User: Here is the target, a carboxymuconolactone decarboxylase-like domain-containing protein from Yersinia: MVEQRLYFSKLSPATYEALVSASMSLDKSSLPKMLIELIFMRVSQINGCAFCLDMHGKFLRNHGFDNAKMDVIAGWKLSNLFSEAERAALDWAEAVTHITTSGTPDSTFNALKAHFTDTQISDLTFAISIMNAFNRLAVSLRQ

And here is the starting nanobody: QVQLQESGGGLVQPGGSLRLSCAASGTTYGPKYMGWYRQAPGKERELVASIFYDAWPKYAESVEGRFTISRDNVKNTLYLQMNSLKPEDTAMYYCRDRRTKSWGQGTQVTVSS

Computed backbone of the complex, before any changes:
């Protein structure tokens, strides 16, 4: 059993609430809600956040996300279950999450333009960044 | 447009328990950020508990340890389990979708001997 280090939402309530509010503002995005949740799931896999994987996995399954597709998210590059738009978004999510090593290549960024508006790309990048922030808090403080 | 329906209120003795329910409908996806509020006579509406997805519950100090917020994602229903009830918990209880600021109709909880 992994014990919690600190209960950050209770200890830093104002900052936690601000981060939740930022996450909730994504509901105003024209990005499909299930795309955002797919990205949340993939980012959480990369960062190894079991708490976040359970939370977002439940959300996806409860809203009709296919179990076979769920099982292969980490292998998306070699799977035919993901649309070209989803593949571009997943590639970007990986690049931004690994930002210190990936360099967020121009080719990965430019592939997004075939599928998303500038506003949607900005929203997608915020979604990735916000999920990384929650993952870092939950993993480091052992939520 | 999300629609919220509270139920489960009633009259209970001090030390008793109640479980409030809030059914959400009228949305493609269930609301992610939900809360329970209460309003006692002559007072302003106050946050009692909130939950994000089905995690990170937050409680008002006055109810911490006695109340439990939870969510059934299959039924799209928010719950408030209220234990060790006190007369000062007497209030109209409302659920709220905190993103859209939608309110339910409320359910009365009365704690008296």
């Amino acid at each position: 059993m992994v014990e919690q280090r600190l209960y950050f939402s209770k200890l830093s309530p104002a900052t936690y609430e601000a981060l939740v509010s930022a996450s909730m503002s994504l509901d105003k995005s024209s990005l499909p809600k299930m795309l955002i949740e797919l990205i949340f799931m993939r980012v959480s896999q990369i960062n190894g956040c079991a708490f976040c994987l359970d939370m977002h996995g439940k959300f996806l399954r409860n809203h009709g996300f296919d179990n076979a597709k769920m099982d292969v998210i980490a292998g998306w590059k070699l799977s035919n279950l993901f649309s070209e738009a989803e593949r571009a978004a997943l590639d970007w999510a990986e690049a931004v999450t690994h930002i210190t090593t990936s360099g967020t290549p121009d080719s990965t960024f430019n592939a997004l333009k075939a599928h998303f508006t500038d506003t949607q790309i900005s929203d997608l990048t915020f979604a990735i960044s916000i999920m990384n922030a929650f993952n870092r808090l939950a993993v480091s403080l052992r939520q | 447009q999300v629609q919220l329906q509270e139920s489960g209120g009633g009259l209970v003795q001090p030390g008793g328990s109640l479980r409030l329910s809030c059914a959400a409908s009228g949305t493609t996806y269930g609301p992610k950020y939900m809360g329970w509020y209460r309003q006692a006579p002559g007072k302003e509406r106050e946050l009692v508990a909130s939950i994000f997805y089905d995690a990170w519950p937050k409680y008002a100090e006055s109810v911490e340890g006695r109340f439990t917020i939870s969510r059934d994602n299959v039924k799209n229903t928010l719950y408030l389990q209220m234990n060790s009830l006190k007369p000062e918990d007497t209030a109209m209880y409302y659920c709220r979708d905190r993103r859209t600021k939608s309110w339910g109709q409320g359910t009365q909880v009365t704690v008296s001997s």

Where does it sit?

Advisor: On a mostly helical surface of the target, with hydrophobic residues such as V20, M24, F51, M55 and F59 among the acidic E17, D27 and E37. The nanobody uses mainly CDR1 and CDR2, with a little CDR3. Numbering runs sequentially along each chain, with no antibody scheme. All structures and outcomes here are computed predictions, not measurements.

User: The first trial makes the binder edits Y29F, G30I and Y33R, all in CDR1. What happens?

Advisor: Y29 rests against target K33, M34, F59 and H63, the backbone of G30 hydrogen-bonds to target H63, and Y33 bonds to target E17 while covering V20 and M24. The variant scores level with the start, which remains the incumbent, the best design so far. R33 forms a salt bridge to target E17 and I30 leans on H63, but F29 loses M34, and binder P57 loses its backbone bond to target Y7. Gains and losses may cancel.

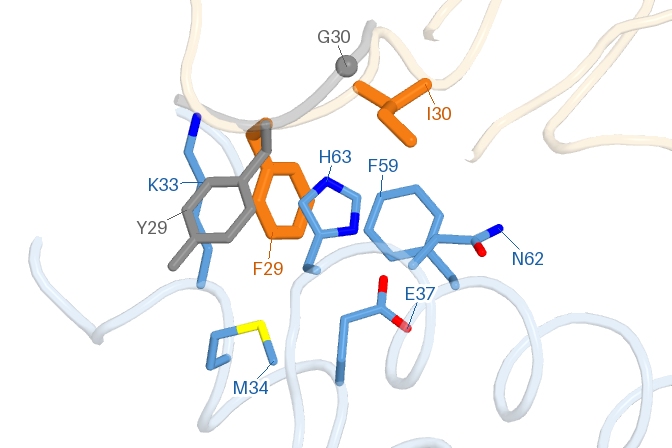
Y29F and G30I near target K33, M34, F59 and H63, with old side chains gray, new ones orange and target residues blue. In every panel, a dashed line is a polar contact in that particular model; a bond that most other predictions lack is treated as absent in the text.

User: What about Y29F with K58N?

Advisor: Y29 sits as before, and binder K58, in CDR2, pairs with target E17. This design scores far above the start and becomes the incumbent. F29 keeps the tyrosine's contacts, while N58 hydrogen-bonds to both the backbone and side chain of target S9. A short amide may suit this spot better than a flexible lysine, though neither edit is tested alone.

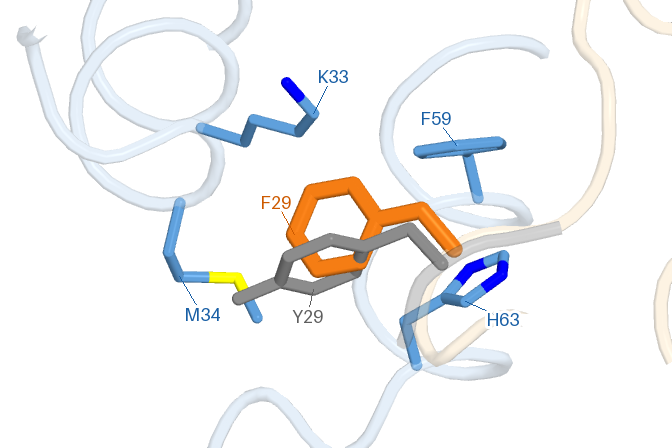
Y29F beside target K33, M34, F59 and H63.

User: And Y33H with R99I?

Advisor: Y33 spans target E17, V20 and M24, and R99, in CDR3, touches target M24 and forms a salt bridge with D27. The pair scores below the incumbent. H33 still bonds to target E17 but no longer packs against it, I99 reaches only M24, and binder G30 loses its bond to target H63. The smaller ring may cover the site less well, but either edit could be responsible.

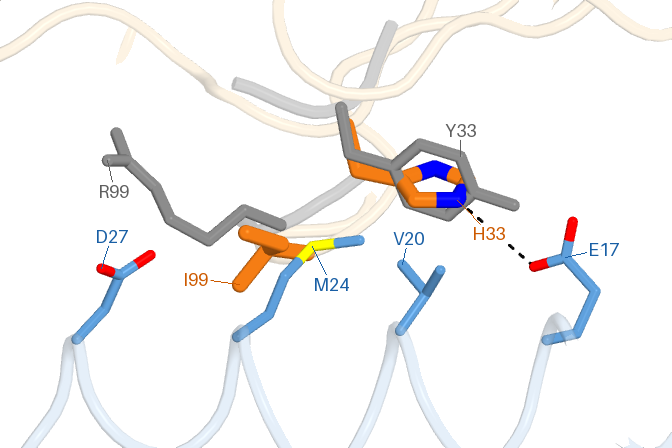
Y33H and R99I with target E17, V20, M24 and D27.

User: How do F29W and D54F fare?

Advisor: F29 lies on target K33, M34, F59 and H63. Binder D54, in CDR2, pairs with target K58 but also sits near the like-charged target D54. The result scores below the incumbent. W29 keeps the same partners and F54 settles against target M55, H56 and F134, yet the salt bridge goes, as do hydrogen bonds to target H63 and Q143. The added bulk may not repay those polar losses.

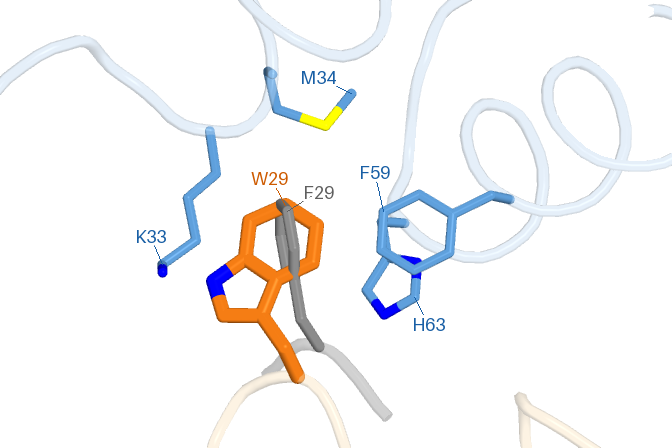
F29W among target K33, M34, F59 and H63.

User: What do F29N and Y53H do?

Advisor: F29 occupies the patch by target M34 and F59. Y53, in CDR2, hydrogen-bonds to target E37 and lies against M55, H56 and F59. Together the edits score far below the incumbent. No reliable pose emerges, so there are no new contacts to read. Shrinking both rings that flank target F59 plausibly removes too much packing.

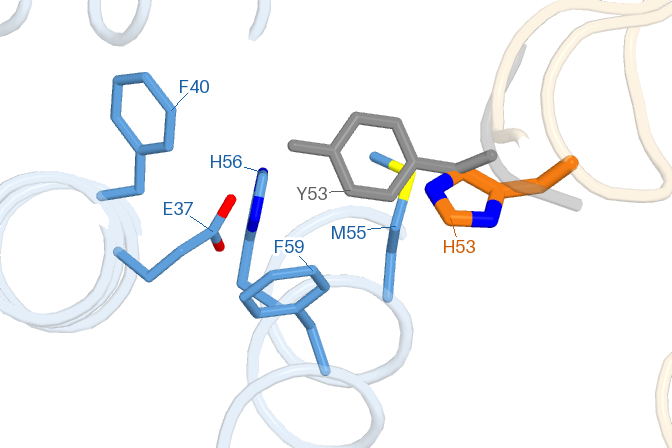
Y53H with target E37, F40, M55, H56 and F59.

User: Suppose the edits are F29Y, Y53D and N58E.

Advisor: F29 and Y53 flank target F59, Y53 bonds to target E37, and N58 holds target S9. This combination scores far below the incumbent, with the binder's placement uncertain. Tyrosine at 29 is compatible with the starting pose, so suspicion falls on the others. Aspartate at 53 would remove a ring and bring negative charge toward target E37.

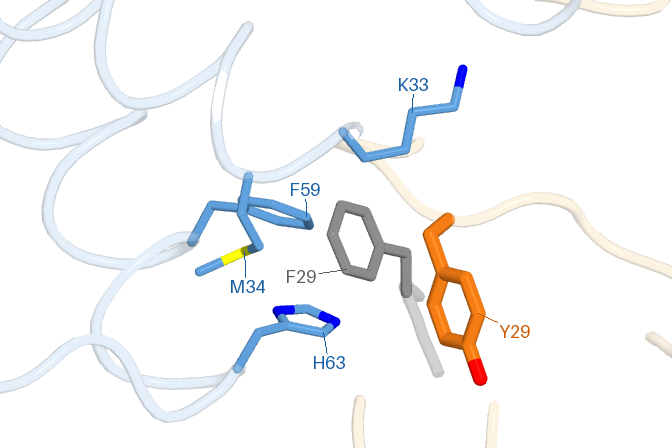
F29Y next to target K33, M34, F59 and H63.

User: How about F29L and R99E?

Advisor: F29 covers the patch that includes target M34, and R99 pairs with target D27. The incumbent stays, as the variant scores below it. L29 gains a backbone bond to target H63 but loses M34, E99 puts an acid beside target D27, and binder N58 loses a bond to target S9. Thinner packing and charge repulsion could both contribute.

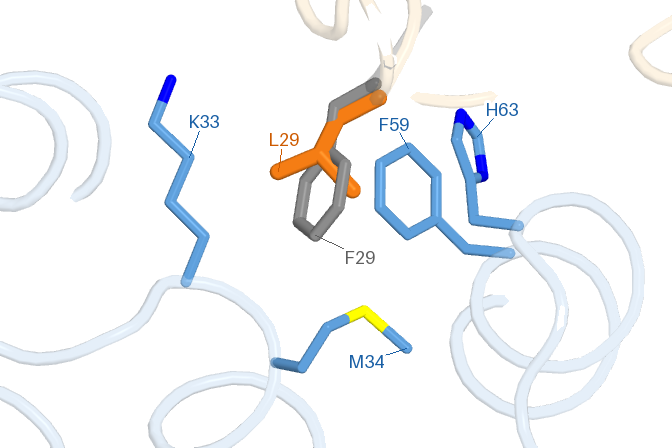
F29L near target K33, M34, F59 and H63.

User: What comes of G30T, W56M and R98M?

Advisor: G30 meets target H63 only through its backbone. W56, in CDR2, touches target F8, S9, Y16, F51, M55 and F134 and bonds to Q143, while R98, in CDR3, pairs with target E17. The trio scores above the incumbent and replaces it. T30 adds a side-chain hydrogen bond to target H63, M56 nestles against target Y7, F8, Y16 and F51, and M98 makes no lasting contact. The new bond or methionine's flexible fit may help, but the credit cannot be divided.

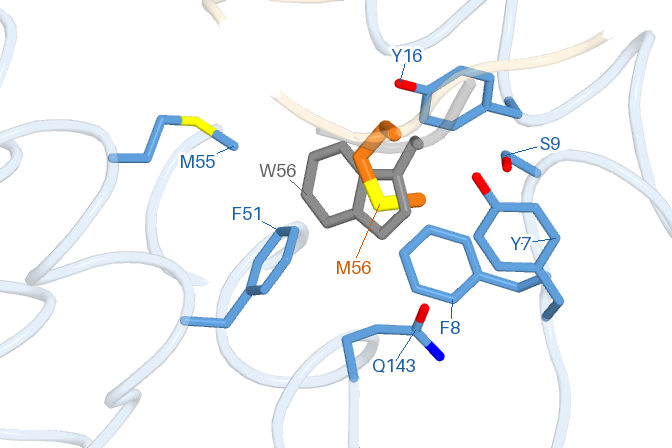
W56M among target Y7, F8, S9, Y16, F51, M55 and Q143.

User: And Y33R, Y53H and M56Y together?

Advisor: Y33 bonds to target E17, Y53 bonds to target E37, and M56 sits in the target's aromatic cluster around Y16 and F51. The design scores far below the incumbent and has no dependable pose. Y33R appears earlier without a net loss, whereas Y53H appears in another large drop. That points toward position 53 without clearing M56Y.

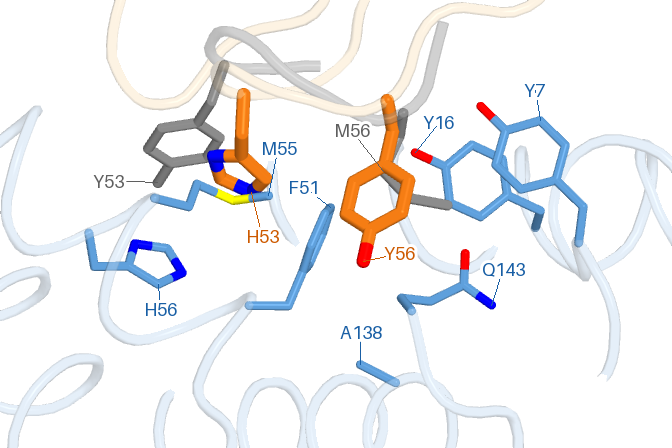
M56Y and Y53H laid onto the earlier design's pose, near target Y7, Y16, F51, M55, H56 and Q143.

User: What happens with P57V and R99G?

Advisor: P57, in CDR2, makes a backbone bond to target Y7, and R99 touches target M24 and pairs with D27. Scoring above the incumbent, this design takes over. V57 keeps the backbone bond, G99 only grazes target M24, and binder A55 gains target M55. Salt bridges to target D27 and K58, from binder positions 99 and 54, disappear, so the contacts do not explain the gain. They do suggest that R99's bridge is dispensable.

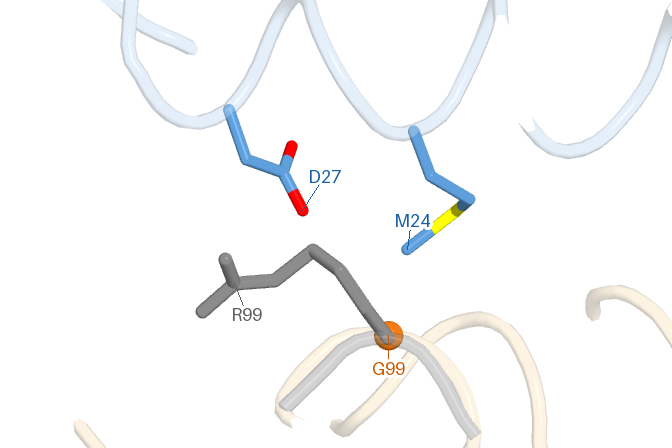
R99G beside target M24 and D27.

User: What about T28D and M98K?

Advisor: T28, in CDR1, just brushes target H63, and M98 has no stable partner. The variant scores about even with the incumbent, which stays. D28 and K98 only skim target H63 and E17 respectively, so these charges are probably too peripheral to matter.

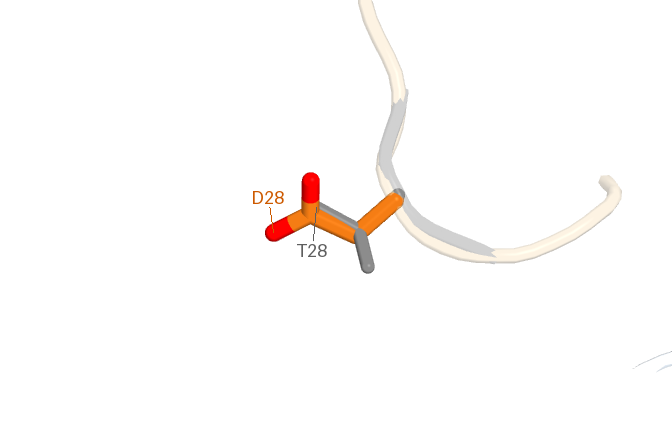
T28D, with no target residue close enough to be drawn.

User: And T28D with V57P?

Advisor: T28 is at the edge by target H63, and V57 bonds to target Y7 through its backbone. Again the design scores level, and the incumbent holds. D28 stays peripheral and P57 keeps the bond. Binder D54 regains target K58, while binder A55 loses target M55. Since restoring proline has no evident cost, the preceding gain more likely comes from R99G.

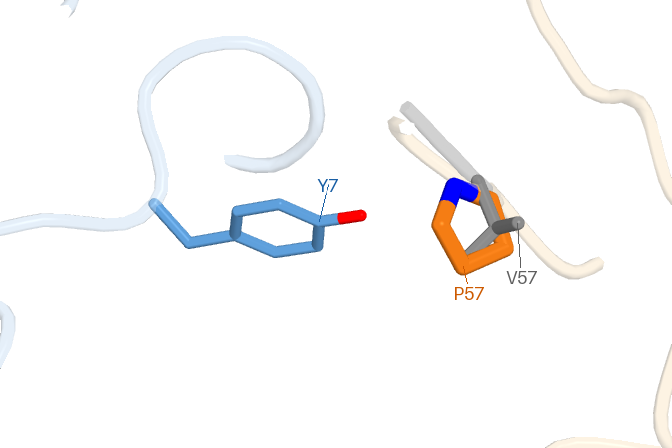
V57P next to target Y7.

User: What if F52Y and Y53F move a hydroxyl between neighbors?

Advisor: F52, in CDR2, rests on target V20, and Y53 bonds to target E37 while packing against M55, H56 and F59. The swap scores below the incumbent. Y52 gains a hydrogen bond to target S23. F53 keeps target M55, H56 and F59 but loses E37. A hydroxyl seems worth more facing the charged glutamate than facing the serine.

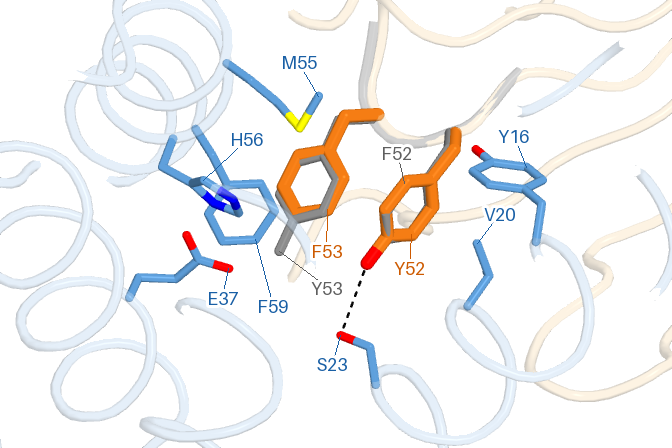
F52Y and Y53F with target V20, S23, E37, M55, H56 and F59.

User: How do F29T and Y53P do?

Advisor: F29 and Y53 both press on target F59, with Y53 also bonded to target E37. Their replacements score far below the incumbent, and no trustworthy pose results. Both rings are gone, and proline cannot supply tyrosine's hydrogen bond and may distort CDR2.

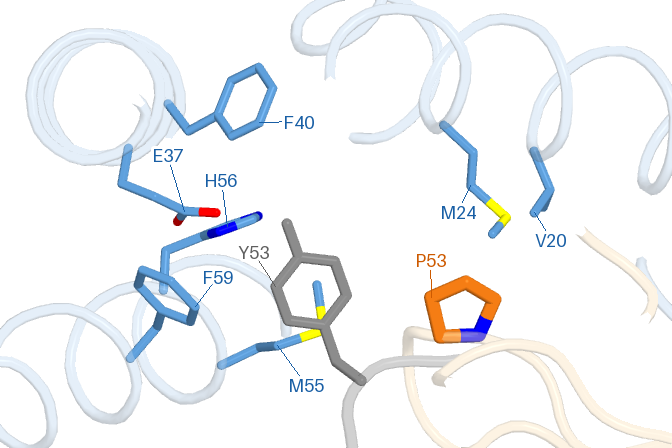
Y53P amid target E37, F40, M55, H56 and F59.

User: And F29I with G99E?

Advisor: F29 lies against target K33, M34, F59 and H63, while G99 hardly reaches target M24. This pair scores far below the incumbent. The binder shifts, leaving I29 without a steady contact and E99 close to the like-charged target D27. Binder K32 loses its salt bridge to D27, and binder T30 its backbone bond to target H63. Losing the ring and adding repulsion probably unsettle CDR1.

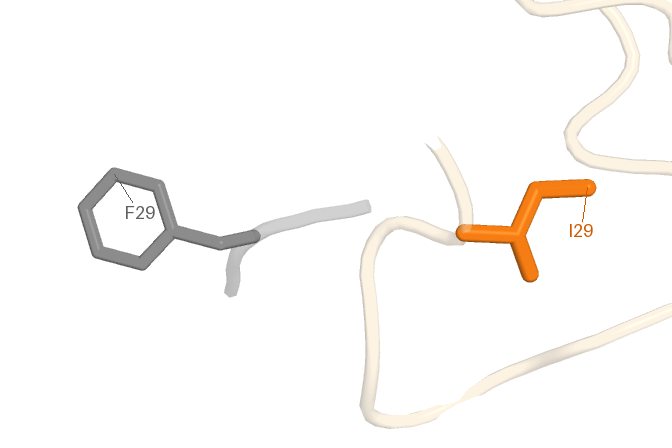
F29I, with the old binder laid onto the new pose and no target residue close enough to be drawn.

User: What of F29L and Y33I?

Advisor: F29 covers the patch around target M34 and F59, and Y33 spans target E17, V20 and M24. The outcome is a design scoring far below the incumbent. L29 retains only target K33 and H63, and I33 only target M24. These shorter side chains apparently lack the reach, and isoleucine cannot hydrogen-bond to target E17.

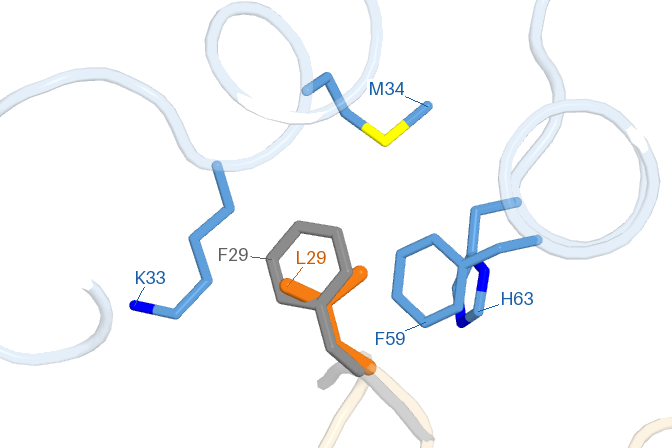
F29L with target K33, M34, F59 and H63.

User: And F29L, Y33N and F52Y?

Advisor: F29 and Y33 sit as just described, and F52 touches target V20. The variant scores far below the incumbent. L29 again misses target M34 and F59, and N33, although polar, reaches neither target E17 nor V20. Y52 adds target M24 and a bond to S23, seemingly too little to compensate.

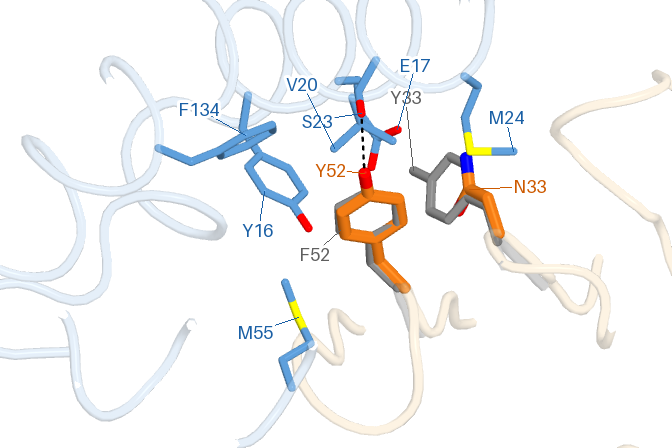
F52Y and Y33N near target E17, V20, S23 and M24.

User: Which design is best overall?

Advisor: The one from the P57V and R99G trial, which scores far above the start and has a confidently predicted interface. It carries Y29F, G30T, W56M, P57V, K58N, R98M and R99G.

Its sequence is: QVQLQESGGGLVQPGGSLRLSCAASGTTFTPKYMGWYRQAPGKERELVASIFYDAMVNYAESVEGRFTISRDNVKNTLYLQMNSLKPEDTAMYYCRDMGTKSWGQGTQVTVSS

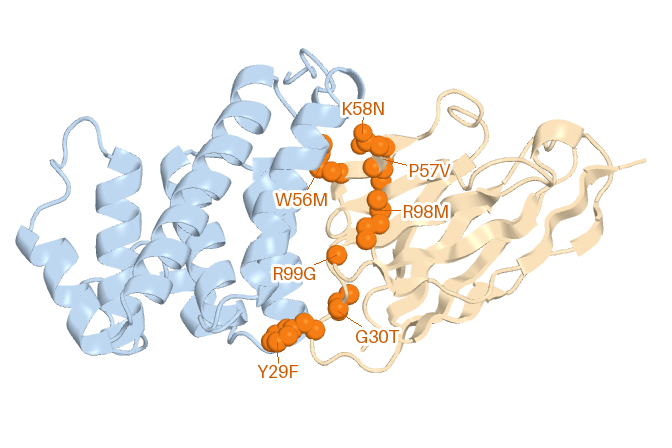
The final complex, with the target pale blue, the binder pale orange and side chains that differ from the start as orange spheres.

User: So what does this target want from a binder?

Advisor: The predictions favor tyrosine at binder position 53, bonded to target E37 and packed against M55, H56 and F59, and phenylalanine at 29, covering target K33, M34, F59 and H63. Position 33 appears to need a long side chain that reaches target E17 while covering V20 and M24. Tyrosine does this, and arginine may serve. Binder K32, never edited, pairs with target D27 and E37.

Around that core, the favored design has threonine at 30 for target H63, methionine at 56 for the aromatic cluster, asparagine at 58 for target S9 and glycine at 99. Positions 28, 57 and 98 seem tolerant. The predictions disfavor small or aliphatic residues at 29 and 33, any tested replacement of Y53, and an acid at 99 beside target D27. Because the edits come in groups, each preference remains an inference.